Side-chain replacements in an antibody Fv designed against a 4Fe-4S dicluster protein

The target is a 4Fe-4S dicluster domain-containing protein from Eubacteriales.

Target sequence: MKLISPDTTKCVKCYACTEVCPMKVIGISASGFPEPKSYAYRLCINCGYCVDICVFDALHHKVRKQRSSDPGAAIRRYEEMKKKRKSEQEIK

Starting Fv, numbered sequentially along each chain: VH: QVQLVQSGAEVKKPGSSVKVSCKASGGTFKLNVYHWVRQAPGQGLEWIGRIVPFFDNTNYNQKFKGRATITADKSTSTAYMELSSLRSEDTAVYYCARGPKKPPNSLDYWGQGTLVTVSS VL: QIQLTQSPSSLSASVGDRVTITCSASSSVKDIYWYQQKPGKAPKAWIYYTSNLESGVPSRFSGSGSGTDYTLTISSLQPEDFATYYCQQSDGSTYTFGGGTKVEIK

Folding the sequences together gives this model.
């Protein structure tokens, strides 16, 4: 039973869930859907950002079973990660 | 009431570019998926690409990669599609369509279409 | 990329006829979506998740199928059903339409 599983009828492969994960335990399957990396169950801190950021309700987390009605923390983290990635690209 | 209103018809020369707009009203723009689909005269529907405005995330039909650019302006609730290096076979009606957040893989509302004619 | 093949490409039928349109995928898909398009108009969403009718779609329409083979059926064709029907699928990242089936009234 996987820590993280996508509903493939809802997922649009935008990968916001991988961006917000603080432990970077979400990878991409051969079919292009998000999936847990091999040690995800050991490293996941059960913060729920991946579920919360998914506006399509496409991601199931074994521990964090409900998307927050106020995903503000996940949104701020997503925006921080985007800004950090852009800044790192500009330095290179 | 959800509405998608597109910009008007355009006549273009080969080698030029066109940018079509699609203004959404009656819903939450940034939480939906916006698609561009074209239909050449007497032909079927051809998917060009889509954008998720909330994440500024795009995906394209490989056929159009490098020529098509899809953007969104959340402040005006408007999606855009720009097609460059136009050829006569790009003559088509260009539609925008919305995928609601549930289910996002369905195209539930369509704009009226924009005829783009490419001729010398 | 998954290809969708619709058959027939066109058909002519009488009011009251049962009409069946097929959509075959080049590999297995989760669901098929159907659209109705009348001449000069944008397509309308018609059936989602293979078998669910969109709001306002008459109960004479039905959808079924799984894997690679899907159908749209009109149990008793009416004059207002004259249109072209398209199937569509998505793997989440890309979207594919069938070639369309034009339904003409005899």
């Amino acid at each position: 039973m996987k820590l993280i599983s996508p509903d493939t009828t809802k997922c649009v492969k935008c990968y916001a869930c991988t961006e917000v994960c603080p432990m970077k335990v979400i990878g991409i399957s051969a079919s292009g859907f998000p999936e847990p990396k091999s040690y995800a169950y050991r490293l996941c801190i059960n913060c729920g950002y991946c579920v919360d950021i998914c506006v399509f309700d496409a991601l199931h987390h074994k521990v964090r079973k409900q998307r927050s009605s106020d995903p503000g923390a996940a949104i701020r983290r997503y925006e921080e990660m985007k800004k950090k990635r852009k800044s790192e690209q500009e330095i290179k | 009431q959800v509405q998608l209103v597109q910009s008007g018809a355009e006549v273009k020369k080969p080698g030029s570019s066109v940018k079509v707009s699609c203004k959404a009203s009656g819903g939450t723009f940034k939480l939906n998926v916006y698609h561009w689909v074209r239909q050449a005269p007497g032909q079927g529907l051809e998917w060009i690409g889509r954008i998720v405005p909330f994440f500024d995330n795009t995906n394209y039909n490989q056929k159009f990669k490098g020529r098509a650019t899809i953007t969104a302006d959340k402040s005006t609730s408007t999606a855009y599609m720009e097609l460059s290096s136009l050829r006569s076979e790009d003559t088509a009606v260009y539609y925008c369509a919305r995928g609601p957040k549930k289910p996002p893989n369905s195209l539930d509302y369509w704009g009226q279409g924009t005829l783009v004619t490419v001729s010398s | 990329q998954i290809q969708l093949t619709q058959s027939p490409s066109s058909l002519s039928a009488s009011v009251g006829d049962r009409v069946t349109i097929t959509c075959s995928a080049s590999s297995s898909v989760k669901d098929i979506y159907w659209y109705q398009q009348k001449p000069g108009k944008a397509p309308k969403a018609w059936i989602y998740y293979t078998s669910n009718l969109e709001s306002g779609v008459p109960s004479r329409f039905s959808g079924s199928g799984s894997g690679t083979d899907y159908t749209l059926t009109i149990s008793s064709l009416q004059p207002e059903d004259f249109a072209t029907y398209y199937c569509q699928q998505s793997d989440g990242s890309t979207y594919t339409f069938g070639g369309g089936t034009k339904v003409e009234i005899k």

All structures and effects on binding are computed estimates, and none has been tested experimentally.

(1) The first mutant changes heavy-chain leucine 31 to glutamate and light-chain aspartate 31 to leucine. The predicted outcome is improved binding. Heavy-chain Glu31 rests against target Val55, as the leucine did, while light-chain Leu31 settles onto target Thr9, which the aspartate only grazed. A nonpolar side chain may better suit the threonine's methyl group, although either replacement could be responsible. Heavy-chain Pro104 loses contact with target Val12. Both replacements enter the parent sequence, against which the next mutants are compared.

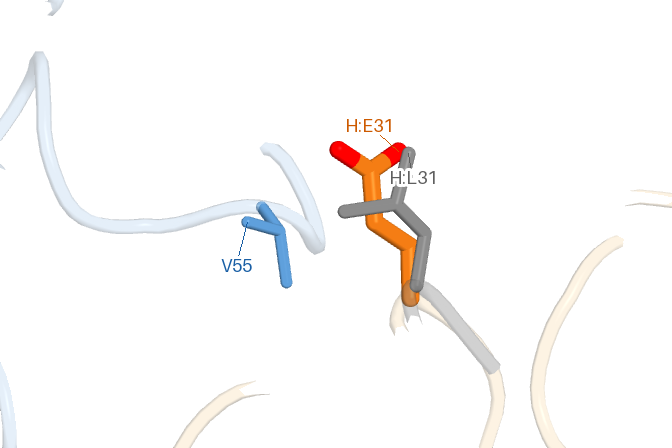
Heavy-chain leucine 31 to glutamate beside target Val55, with the old side chain gray, the new one orange and the target blue. In every panel, a dashed line is a polar contact in that particular model; the text follows the consensus of the predictions, so the two can differ.

(2) Changing heavy-chain aspartate 56 to glutamate and light-chain serine 93 to tryptophan is expected to weaken the complex. The longer Glu56 forms a salt bridge with target Lys82. Trp93 gives up the serine's contact with target Lys13 to lie against Ile28 and Gly32 and hydrogen-bond to the Ala30 backbone. Light-chain Asp91 meanwhile loses its salt bridge to target Lys13, a cost that may outweigh the new contacts. The parent sequence is kept.

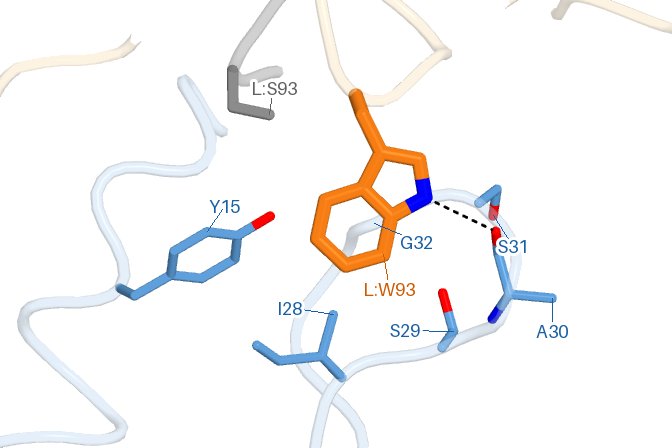
Light-chain serine 93 to tryptophan near target Tyr15 and Ile28 through Gly32, with the old binder laid onto the new pose.

(3) Heavy-chain phenylalanine 55 to tryptophan, paired with light-chain glycine 92 to isoleucine, seems to hurt predicted binding severely. In the parent sequence, Phe55 lies among target Cys14, Ala16, Ile53, Val55 and Tyr78, and Gly92 skims target Cys11 through Lys13. Added bulk could crowd either site, but the mutant cannot be placed reliably, so this remains conjecture. Neither replacement is retained.

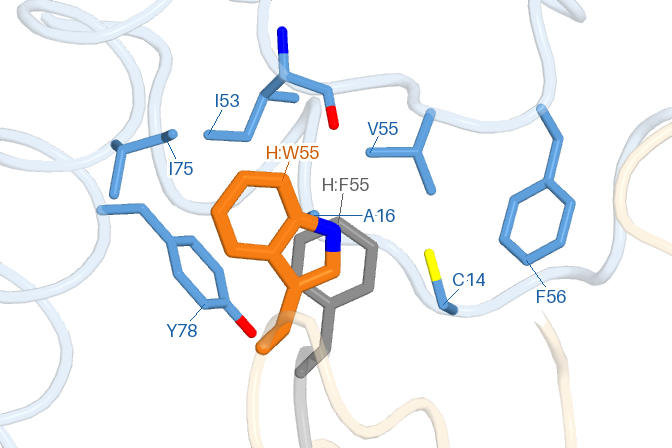
Heavy-chain phenylalanine 55 to tryptophan, with target Cys14, Ala16, Ile53, Val55 and Tyr78 among the residues drawn.

(4) For heavy-chain aspartate 56 to phenylalanine and heavy-chain proline 104 to alanine, the computed verdict is detrimental. Position 56 still only brushes target Lys82, and Ala104 keeps the proline's contact with target Lys10. The contacts do not explain the decline, though removing proline may loosen CDR-H3. The parent sequence stands.

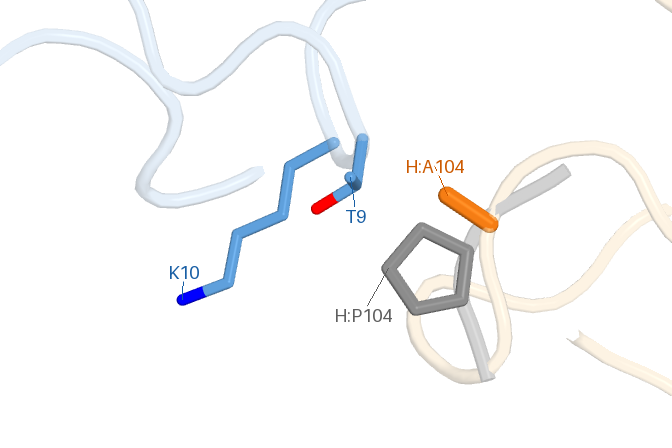
Heavy-chain proline 104 to alanine beside target Thr9 and Lys10.

(5) This mutant changes heavy-chain valine 33 to tyrosine and heavy-chain valine 52 to methionine. The result is a steep decline in predicted binding. Both valines meet target Phe56 in the parent sequence, and larger side chains may not fit around that ring. No dependable bound arrangement emerges, and the pair is discarded.

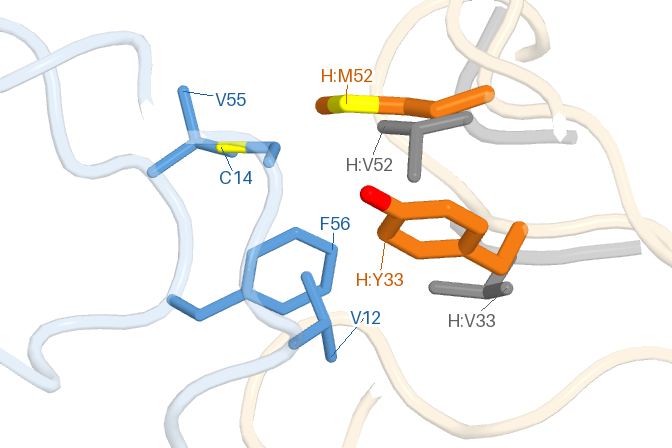
Heavy-chain valine 33 to tyrosine and valine 52 to methionine, with target Val12, Cys14, Val55 and Phe56.

(6) Heavy-chain asparagine 57 to histidine, with light-chain aspartate 91 to tyrosine, is expected to loosen the complex. His57 preserves both the packing and the hydrogen bond at target Cys14. Tyr91 keeps a backbone hydrogen bond to target Lys13 and reaches Thr8, Ser31 and Phe33, but cannot form the aspartate's salt bridge. Light-chain Ser93 also leaves that lysine, suggesting that aromatic packing poorly compensates for these losses. The parent sequence is unchanged.

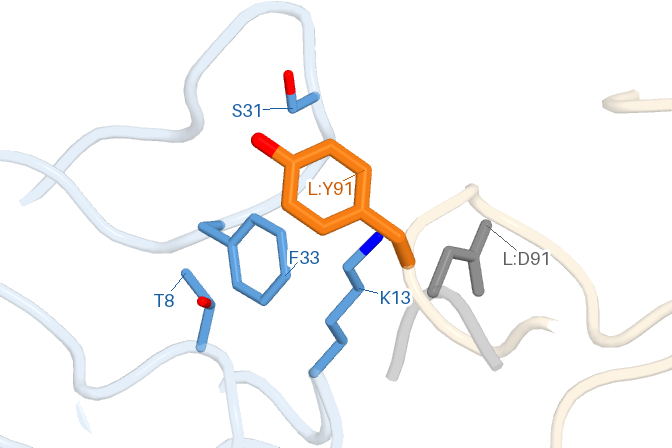
Light-chain aspartate 91 to tyrosine among target Thr8, Lys13, Ser31 and Phe33.

(7) Light-chain tyrosine 49 to asparagine and light-chain glycine 92 to glutamate together appear to harm modeled binding greatly. Asn49 loses the tyrosine's faint contact with target Thr9, while Glu92 gains a backbone hydrogen bond to target Lys13. In the heavy chain, Pro104 gains target Val12 and Phe56, but Glu31 leaves target Val55, Phe54 leaves target Ile75, and Asn105 shifts its hydrogen bond from target Thr9 to Cys11. No single cause stands out in this rearrangement, and the mutant is dropped.

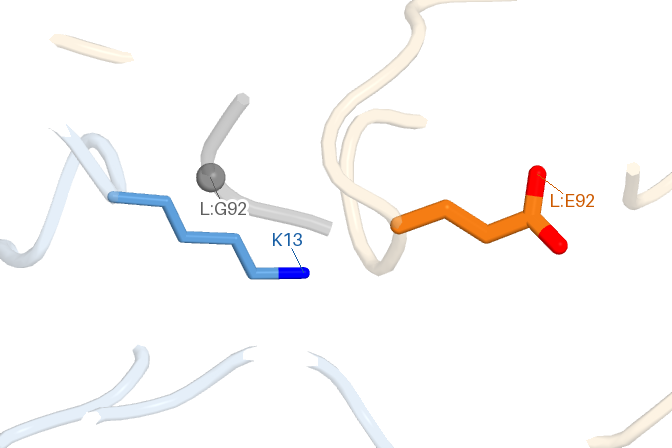
Light-chain glycine 92 to glutamate beside target Lys13, with the old binder laid onto the new pose.

(8) The mutant carrying heavy-chain aspartate 56 to asparagine and light-chain aspartate 91 to asparagine is predicted to bind less well. Each replacement removes a negative charge while roughly preserving shape. Asn56 loses a marginal contact with target Lys82, and Asn91 retains the backbone hydrogen bond to target Lys13 without the salt bridge. The lost ion pair is the likelier cause, and both aspartates stay.

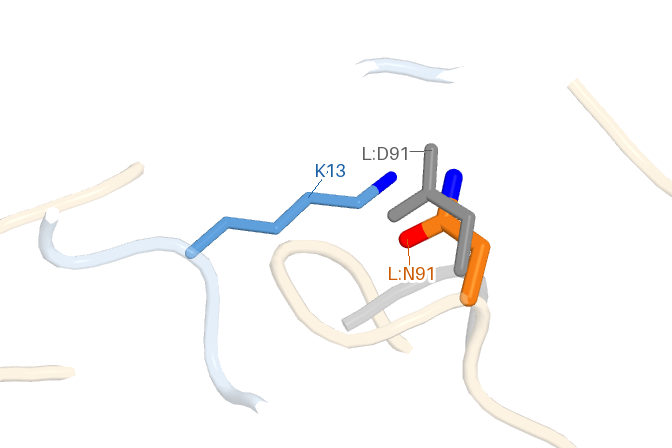
Light-chain aspartate 91 to asparagine beside target Lys13.

(9) Here the replacements are heavy-chain arginine 50 to tyrosine and heavy-chain proline 104 to histidine. Predicted binding falls sharply. In the parent sequence, Arg50 hydrogen-bonds to the backbone of target Val12, and Pro104 rests on target Lys10. Tyrosine may not reproduce the arginine's bonding geometry, and histidine may disturb the loop, but the modeled complex is too uncertain to tell. Neither is adopted.

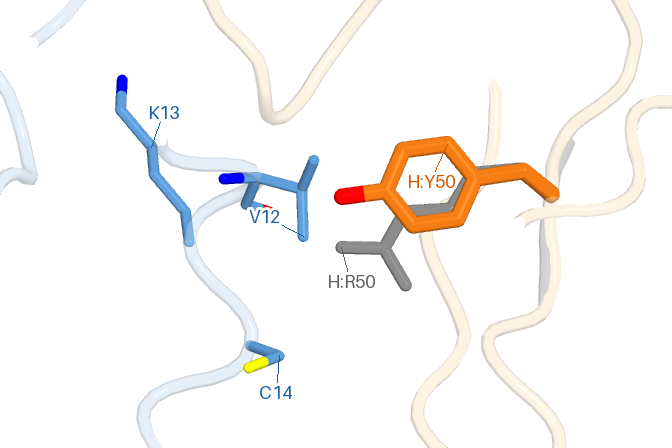
Heavy-chain arginine 50 to tyrosine near target Val12, Lys13 and Cys14, with the mutant laid onto the earlier design's pose.

(10) Changing heavy-chain phenylalanine 55 to leucine and light-chain serine 93 to isoleucine is expected to weaken the complex greatly. Leucine removes the aromatic ring from the target patch around Ile53 and Tyr78, while isoleucine puts a branched hydrocarbon where serine met target Lys13. Without a trustworthy placement, the new contacts are unknown and either replacement could be at fault. The parent sequence remains.

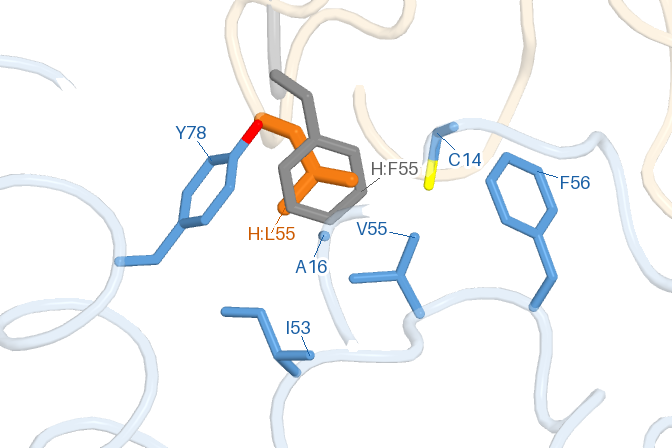
Heavy-chain phenylalanine 55 to leucine, with target Cys14, Ala16, Ile53, Val55, Phe56 and Tyr78.

(11) Heavy-chain phenylalanine 55 to asparagine, with heavy-chain proline 100 to threonine, seems to help predicted binding. Asn55 gives up most of the ring's packing but stays against target Tyr78, and it hydrogen-bonds to target Glu19 and the Cys14 backbone. A small amide may thus satisfy polar groups that a hydrocarbon cannot. Position 100 has no lasting target contact before or after, although it could act through loop shape. Heavy-chain Lys30 gains contact with target Ile75 and a salt bridge to Glu79, while heavy-chain Glu31 moves from target Val55 to Pro71. Both replacements join the parent sequence.

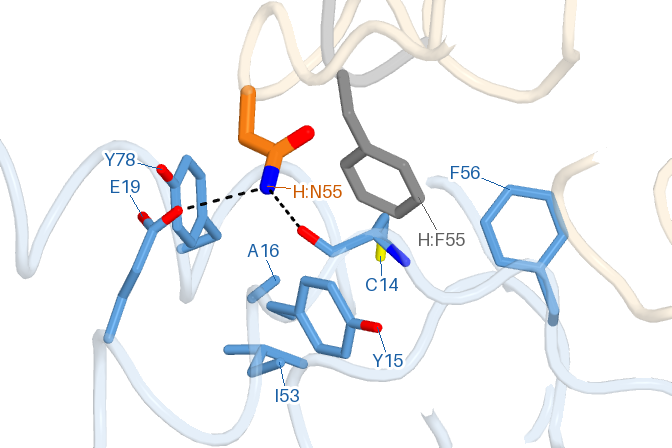
Heavy-chain phenylalanine 55 to asparagine, with target Cys14, Ala16, Glu19 and Tyr78 among the residues drawn.

(12) For heavy-chain arginine 50 to glutamine and heavy-chain lysine 101 to leucine, the computed verdict is strongly detrimental. The shorter Gln50 scarcely reaches target Val12 and loses the hydrogen bond to its backbone. Leu101 meets target Phe56 where the lysine met Pro71, and heavy-chain Pro104 loses its contacts in the current parent sequence with target Val12 and Phe56. Either the missing bond or the altered loop packing could account for the loss. The mutant is set aside.

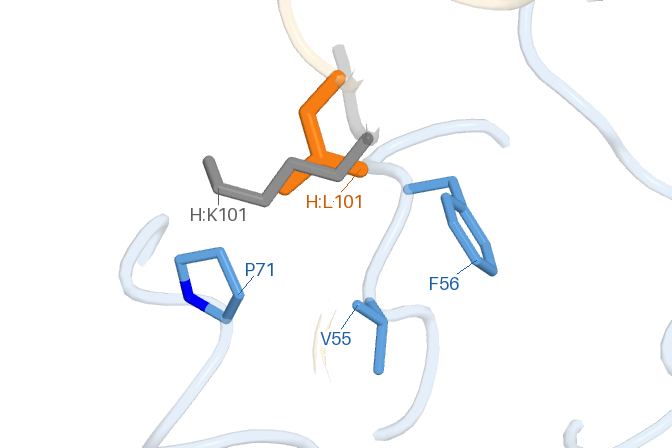
Heavy-chain lysine 101 to leucine near target Val55, Phe56 and Pro71.

(13) This mutant changes heavy-chain phenylalanine 54 to asparagine and light-chain serine 93 to asparagine. The predicted outcome is a large decline. Phe54 lies against target Ala16, Val55, Phe56 and Tyr78, whereas Asn54 holds no stable contact. Asn93 leaves target Lys13 and only grazes Lys10 and Phe56. The Fv sits differently on the target, consistent with the loss of a hydrophobic anchor, and the parent sequence is kept.

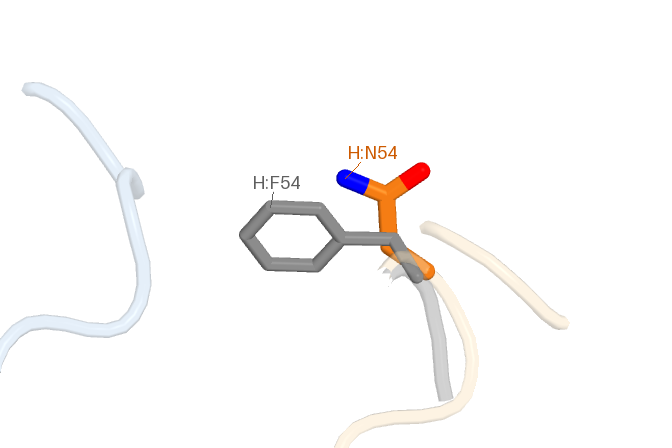
Heavy-chain phenylalanine 54 to asparagine, with the old binder laid onto the new pose and no target residue close enough to draw.

(14) Heavy-chain lysine 101 to tryptophan, with light-chain aspartate 91 to tyrosine, is expected to destabilize the complex severely. Trp101 keeps target Pro71 and adds Val55 and Arg67. Tyr91 touches target Thr8 but loses both the salt bridge and the hydrogen bond to Lys13. Light-chain Ser93 also leaves that lysine, and light-chain Lys30 loses its hydrogen bond to target Thr8. Broader packing again appears not to repay lost polar interactions, and neither replacement is kept.

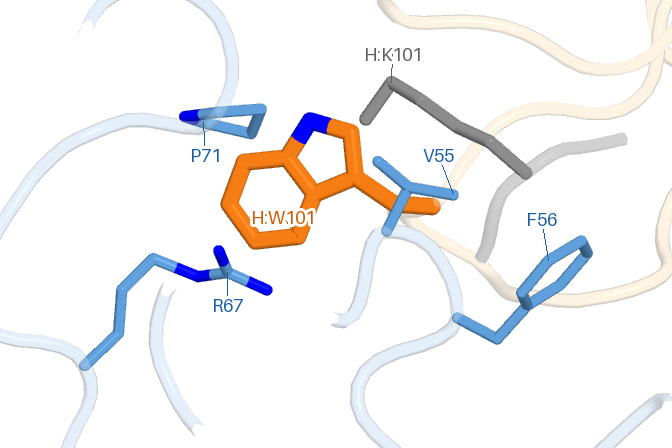
Heavy-chain lysine 101 to tryptophan among target Val55, Phe56, Arg67 and Pro71.

(15) Heavy-chain asparagine 32 to tyrosine and heavy-chain proline 53 to isoleucine together seem to help modeled binding. Neither position touches the target consistently before or after, and heavy-chain Val33 loses contact with target Val12. The contacts leave the gain unexplained, though an effect on the shapes of CDR-H1 and CDR-H2 is plausible. Both replacements are carried forward.

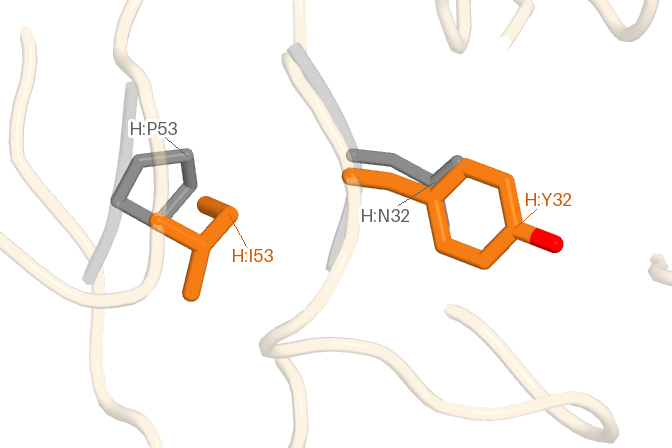
Heavy-chain asparagine 32 to tyrosine and proline 53 to isoleucine, with no target residue close enough to draw.

The best design combines the replacements of mutants 1, 11 and 15. It is predicted to bind far better than the starting Fv, and its interface is modeled with confidence.

Final sequence: VH: QVQLVQSGAEVKKPGSSVKVSCKASGGTFKEYVYHWVRQAPGQGLEWIGRIVIFNDNTNYNQKFKGRATITADKSTSTAYMELSSLRSEDTAVYYCARGTKKPPNSLDYWGQGTLVTVSS VL: QIQLTQSPSSLSASVGDRVTITCSASSSVKLIYWYQQKPGKAPKAWIYYTSNLESGVPSRFSGSGSGTDYTLTISSLQPEDFATYYCQQSDGSTYTFGGGTKVEIK

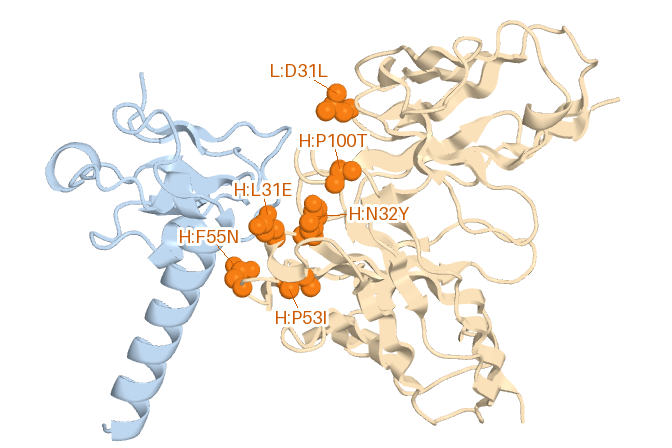
The whole final complex, with the target pale blue, the binder pale orange and the side chains that differ from the start as orange spheres.

Because every mutant carries two replacements, preferences at single positions are inferences. Along the target loop from Thr8 to Cys14, the predictions favor mainly polar partners. Light-chain Asp91 supplies a negative charge for target Lys13, and light-chain Lys30 hydrogen-bonds to target Thr8. Heavy-chain Arg50, Asn55, Asn57 and Asn105 bond to the loop's backbone, with Asn55 also reaching target Glu19. Farther out, heavy-chain Lys30 and Lys102 provide positive charges for target Glu79 and Asp57, respectively.

For nonpolar packing, the predictions favor an aromatic ring at heavy-chain 54 against target Ala16, Ile53, Val55, Ile75 and Tyr78. They also favor compact heavy-chain Val33, Val52 and Pro104 around target Val12, Cys14 and Phe56, and light-chain Leu31 on target Thr9. They disfavor neutralizing light-chain Asp91, replacing heavy-chain Arg50 or Asp56, enlarging light-chain Gly92 or Ser93, and enlarging both heavy-chain valines together. Added aromatic contact is consistently predicted to be a poor trade when the salt bridge to target Lys13 is lost.